The target was a PqqD family protein from Lactobacillales.

Target sequence: MFELLLDTEFLTFSDQAVLVKEGYIFEINETGEEIIRMIIKGNDIDDIKLYLFEKFNVVDKHELDNDVDNFVEFLLKNELARRVL

Starting binder sequence: SNRRKFRISRIDDEIEKLRLSGDPELKEIYRQIMALKANVRSPRLLERLIVYKLAQASKITRRRAQ

A model of the two together, with the target as the first chain:
Amino acid sequence: MFELLLDTEFLTFSDQAVLVKEGYIFEINETGEEIIRMIIKGNDIDDIKLYLFEKFNVVDKHELDNDVDNFVEFLLKNELARRVL
Amino acid sequence: SNRRKFRISRIDDEIEKLRLSGDPELKEIYRQIMALKANVRSPRLLERLIVYKLAQASKITRRRAQ
């Protein structure tokens, strides 16, 4: 399970979403935005993958799983989020 | 699909791009950011408002993309 760090801001606009931390802007896409929303709601990564698989009518589950894993790694690497439990 | 990369930028660098722009709309956004810096005391609120202005600037730049 993951959570955003307290100093990570999630800001949404009509045509984009960003994370902001310590004077940096991290531009994210629609998939990343959905992942962030589900993290905030307390969903685990497996729940996130299942949700996105169904929501976006994904053909290639391996590609989806890799995209989710890569986004979460990006969050951890940049100290935007942390593992919990 | 090929556009899944995440763009990272510094707020100060984005502000500087506006300062140096020849575009009147972008320069006006720069002036608005400077007014925010002078008047907003909360660092967290200031950062959010600046990011909002930078998003407005990004929209203008995309409409005029080469």

All structures and binding changes described here were predicted computationally, not observed in experiments.

## Step 1: F6Y, S9E, Y52L, L54A

When F6Y, S9E, Y52L and L54A were put into the binder, predicted affinity fell sharply. In the starting design, binder F6 had rested on target F71 and F74, S9 had formed a backbone hydrogen bond with target I25, Y52 had lain against target F13, and L54 had grazed target I25. The variant could not be placed reliably, and no single mutation could be blamed. The starting sequence remained the working design.

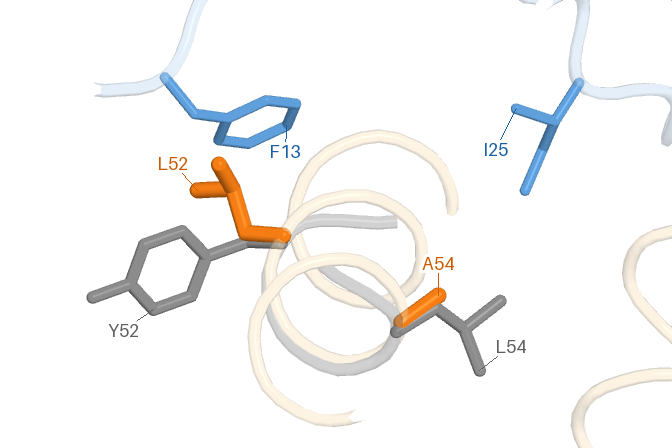
Y52L and L54A on the earlier pose near target F13 and I25, with old side chains gray, new ones orange and target residues blue. These views use one predicted model apiece and draw its polar contacts as dashes; the discussion ignores those that don't recur across predictions.

## Step 2: A55G

The A55G variant's affinity was estimated to be far below that of the working design. Binder A55, in helix 3, had touched target F13, whereas glycine made no lasting contact. The pose shifted, and binder E47 and K59 lost their hydrogen bonds to target G23 and S14. Removing the methyl group probably cost both packing and helix stability.

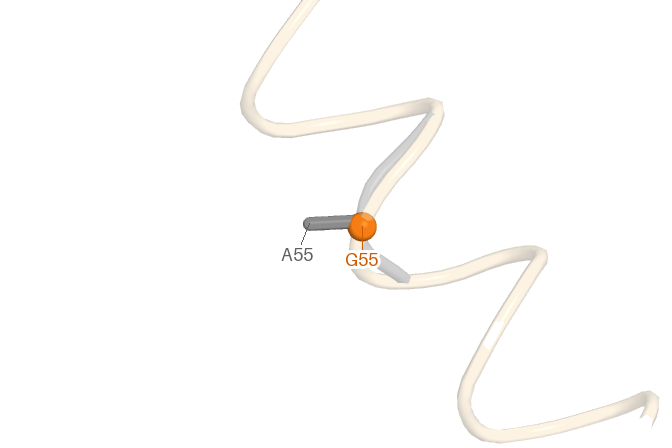
A55G, with the old binder laid onto the new pose.

## Step 3: F6H, R10W, R48L, R62H

The sequence containing F6H, R10W, R48L and R62H was predicted to bind much more loosely. It adopted a different pose, in which binder position 10 left target Y24 for F13, Q16, V18 and E27. Binder H6 and H62 had no persistent partners, and the salt bridges from positions 48 and 62 to target E9 and D15 disappeared. The tryptophan's new contacts evidently did not compensate.

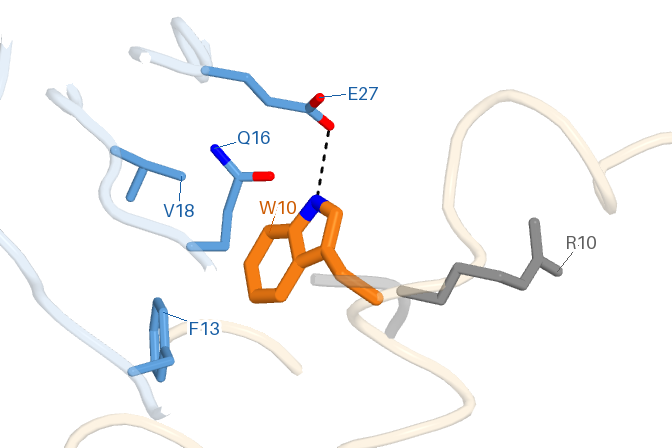
R10W in the new pose, with target F13, Q16, V18 and E27.

## Step 4: R48M

Binding was modelled for R48M, which weakened it. Binder R48, in helix 3, had formed a salt bridge with target E9 while leaning on target L11. Methionine touched both but could not pair with the carboxylate, and binder R44 also stopped packing against target E9. The positive charge therefore seemed to matter here.

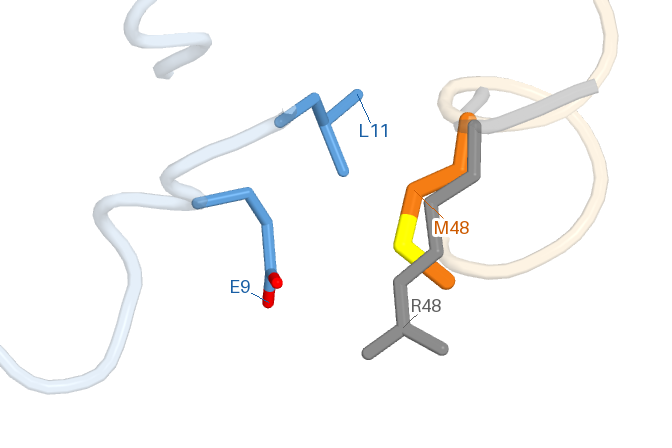
R48M beside target E9 and L11.

## Step 5: Q56E

With Q56E in the binder, predicted affinity stayed about level. Neither side chain at this helix 3 position engaged the target consistently, which probably explained the tolerance. The mutation was not kept.

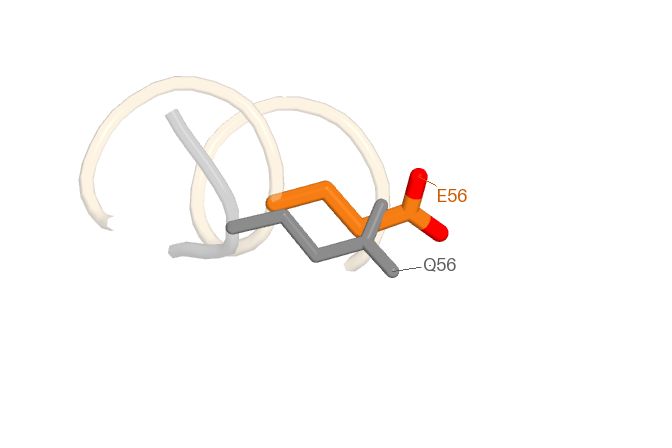
Close-up of Q56E in the binder.

## Step 6: V51E

Estimated affinity for the V51E variant was far lower than for the working design. Binder V51, in helix 3, had nestled among target L11, V20 and I25, and the variant yielded no reliable complex. Burying a carboxylate in this hydrophobic patch was probably too costly.

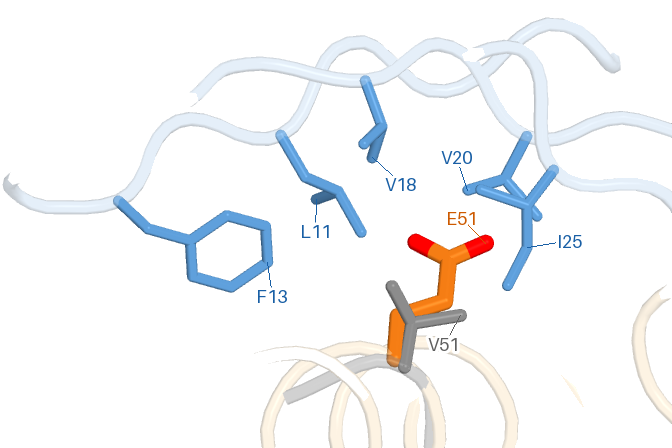
V51E on the earlier pose, with target L11, F13, V18, V20 and I25.

## Step 7: I8M, R44V, E47Q, R62I

The sequence carrying I8M, R44V, E47Q and R62I was computed to bind far more weakly. In the binder's strand, M8 kept target F26 but exchanged target F74 for Y24, while binder Q47 preserved the glutamate's contacts. Binder V44 and I62 lacked the arginines' salt bridges to target E9 and D15, a plausible cause that this step did not isolate.

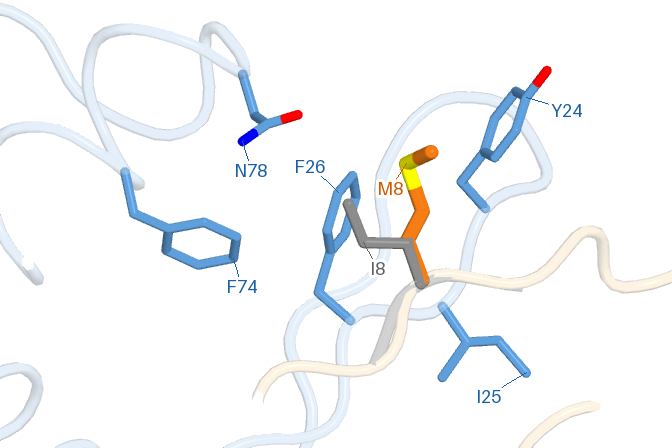
I8M with target Y24, F26 and F74.

## Step 8: R10Q

Binding was evaluated for R10Q, which was predicted to hurt it severely. Binder R10, in the strand, had both lain against target Y24 and hydrogen-bonded to it. The variant had no dependable pose, perhaps because the shorter, neutral glutamine could not reproduce that interaction.

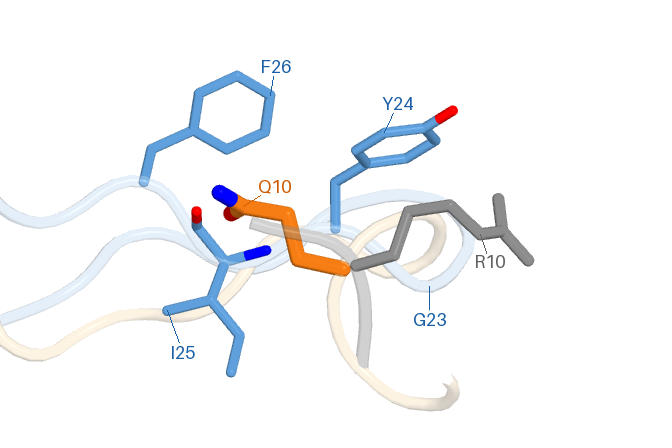
R10Q on the earlier pose, with target G23, Y24, I25 and F26.

## Step 9: R4L, F6M, R7Q, R48D

Introducing R4L, F6M, R7Q and R48D greatly lowered predicted affinity. Binder R4, R7 and R48 had contacted the acidic target residues D67, E27 and E9, respectively, and binder F6 had met target F71 and F74. No trustworthy pose emerged. Repulsion between binder D48 and target E9 may have contributed, but the effects could not be separated.

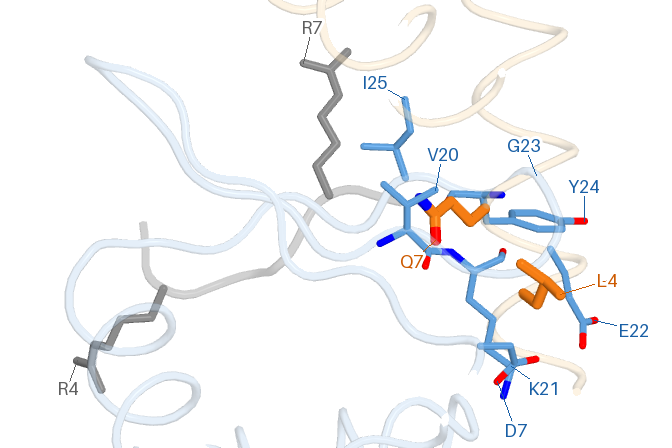
R4L and R7Q on the earlier pose, with target D7 and V20 through I25.

## Step 10: R3Y, R7K, I11E, Y52E

The R3Y, R7K, I11E and Y52E variant had a much lower estimated affinity than the working design. Binder Y3 reached target D67 and F71, and binder K7 and E52 retained their predecessors' contacts. Binder E11 kept the backbone hydrogen bond to target G23 but lost the isoleucine's packing against target G23 and I25. Binder V51 also parted from target I25, so poorer hydrophobic cover there may have played a part.

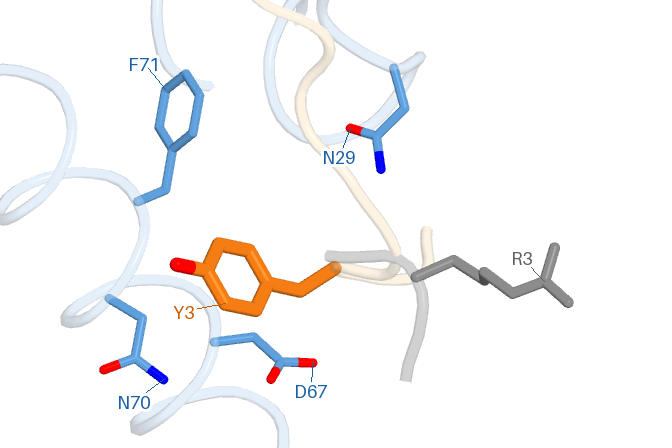
R3Y in the new pose, with target N29, D67, N70 and F71.

## Step 11: F6P

The sequence containing F6P was predicted to bind about as tightly as the working design. In this binder loop, proline gave up target F71 but stayed against target F74, suggesting that an aromatic ring was not essential. The mutation was not carried forward.

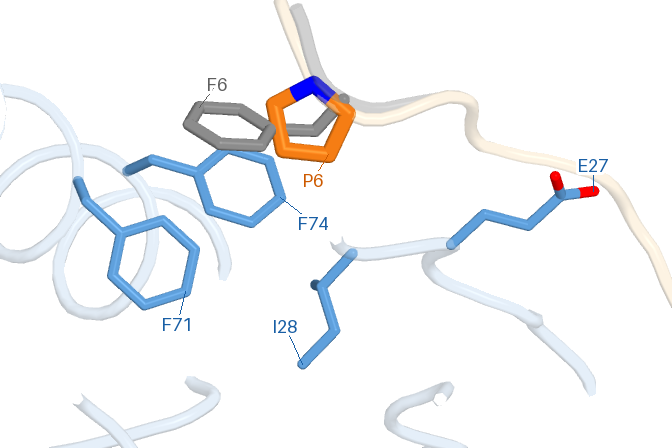
F6P near target F71 and F74.

## Step 12: F6K

Binding was modelled for F6K, which greatly impaired it. With lysine in place of the ring that had met target F71 and F74, the binder could not be positioned with confidence. Given that proline was tolerated, this aromatic surface appeared to favor a nonpolar partner over a charged one.

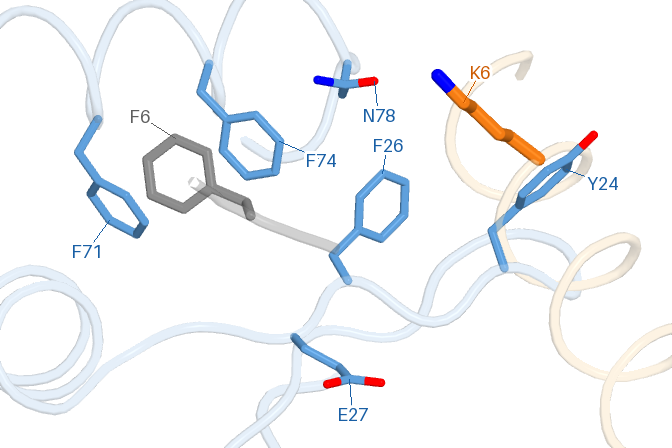
F6K on the earlier pose, with target F26, F71 and F74.

## Step 13: R44A

When R44A was introduced, predicted affinity fell. Binder R44, in helix 3, had formed a salt bridge with target E9 and a hydrogen bond to the backbone of target L6. Alanine could supply neither, which likely accounted for the loss.

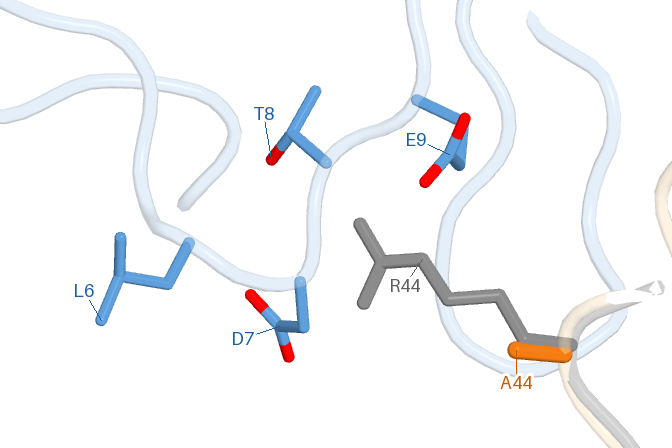
R44A with target L6, D7, T8 and E9.

## Step 14: A55L

The A55L variant's affinity was estimated to exceed that of the working design. Whereas alanine had met only target F13, leucine also reached target V18 and made a backbone hydrogen bond to target Q16. Binder Y52 gained contact with target L11. The trend from glycine through alanine to leucine suggested that the site had room for more hydrophobic bulk. This variant became the working design.

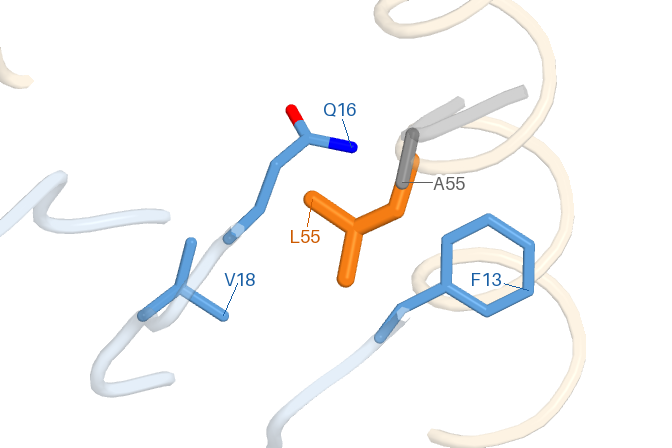
A55L with target F13, Q16 and V18.

## Step 15: R3M, I8L, L55F, K59E

The sequence with R3M, I8L, L55F and K59E was predicted to bind much less tightly. Binder M3 stayed disengaged, and L8 traded target F74 for Y24. Binder F55 spread onto target L11 and T12 but lost the hydrogen bond to target Q16, while binder V51 left target I25. Binder E59 lacked lysine's hydrogen bond to target S14 and sat near the like-charged target D15. Crowding or repulsion may have contributed, but neither was isolated.

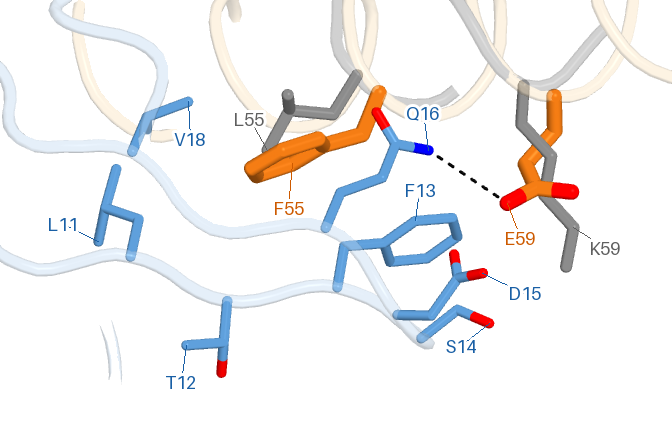
L55F and K59E with target L11 through Q16 and V18.

## Step 16: I8W

Binding was computed for I8W, which reduced it. The binder's isoleucine had contacted target F26 and F74, whereas tryptophan lay against target Y24 and F26. The bulky ring may have fitted less well between the target's strand and helix, and it was not kept.

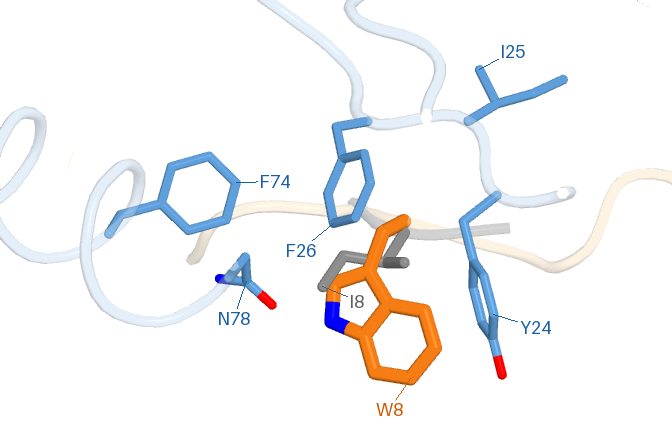
I8W with target Y24, F26 and F74.

## Step 17: R3E, E47R, S58N, K59D

Putting R3E, E47R, S58N and K59D into the binder raised predicted affinity. Binder R47 stayed against target V20, added a salt bridge to target E9, and hydrogen-bonded to the backbone of target E22 instead of G23. Binder N58 kept the hydrogen bond to target Q16 and added packing there, and binder R10 regained its hydrogen bond to target Y24.

Binder E3 made no lasting contact, while D59 lost the hydrogen bond to target S14 and lay near the like-charged target D15. The new salt bridge was a plausible source of the gain, although none of these mutations was tested alone. All four entered the working design.

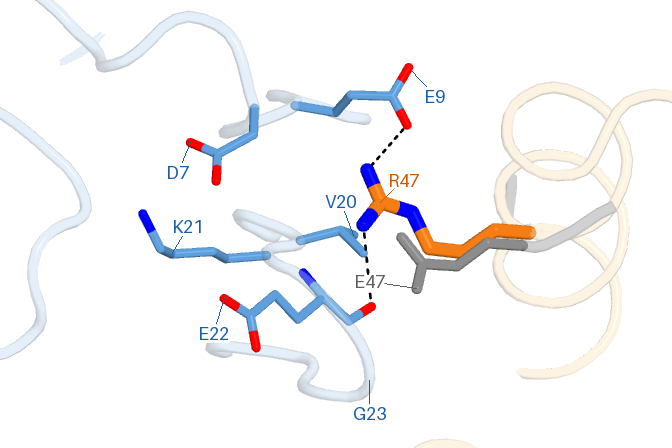
E47R with target E9, V20, E22 and G23.

## Final design

The best design combined A55L with R3E, E47R, S58N and K59D, and was predicted to bind far better than the starting sequence.

Final sequence: SNERKFRISRIDDEIEKLRLSGDPELKEIYRQIMALKANVRSPRLLRRLIVYKLLQANDITRRRAQ

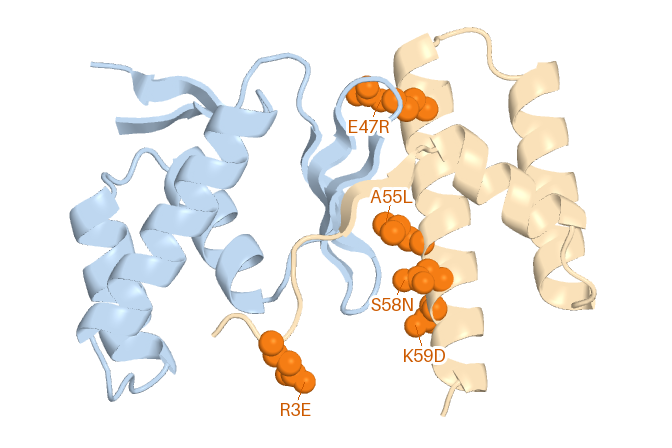
The final complex, with the target pale blue, the binder pale orange and side chains that differ from the start as orange spheres.

## What the predictions favored

The predictions favored a binder whose positions 7, 9 and 11 paired through their backbones with target E27, I25 and G23. Around this segment, they preferred arginine at binder position 10 against target Y24, isoleucine at 8 against target F26, and a nonpolar residue at 6 against target F74.

In binder helix 3, they favored hydrophobic side chains over the target's sheet: valine at 51 on target L11, V20 and I25, and leucine at 55 on target F13 and V18. Beside this patch, target E9 was best served by arginines at binder positions 44 and 48, and possibly 47.

The changes to avoid in the binder were charges facing hydrophobic surfaces (V51E, F6K), glycine at 55, tryptophan at 8, and loss of arginine at 10, 44 or 48.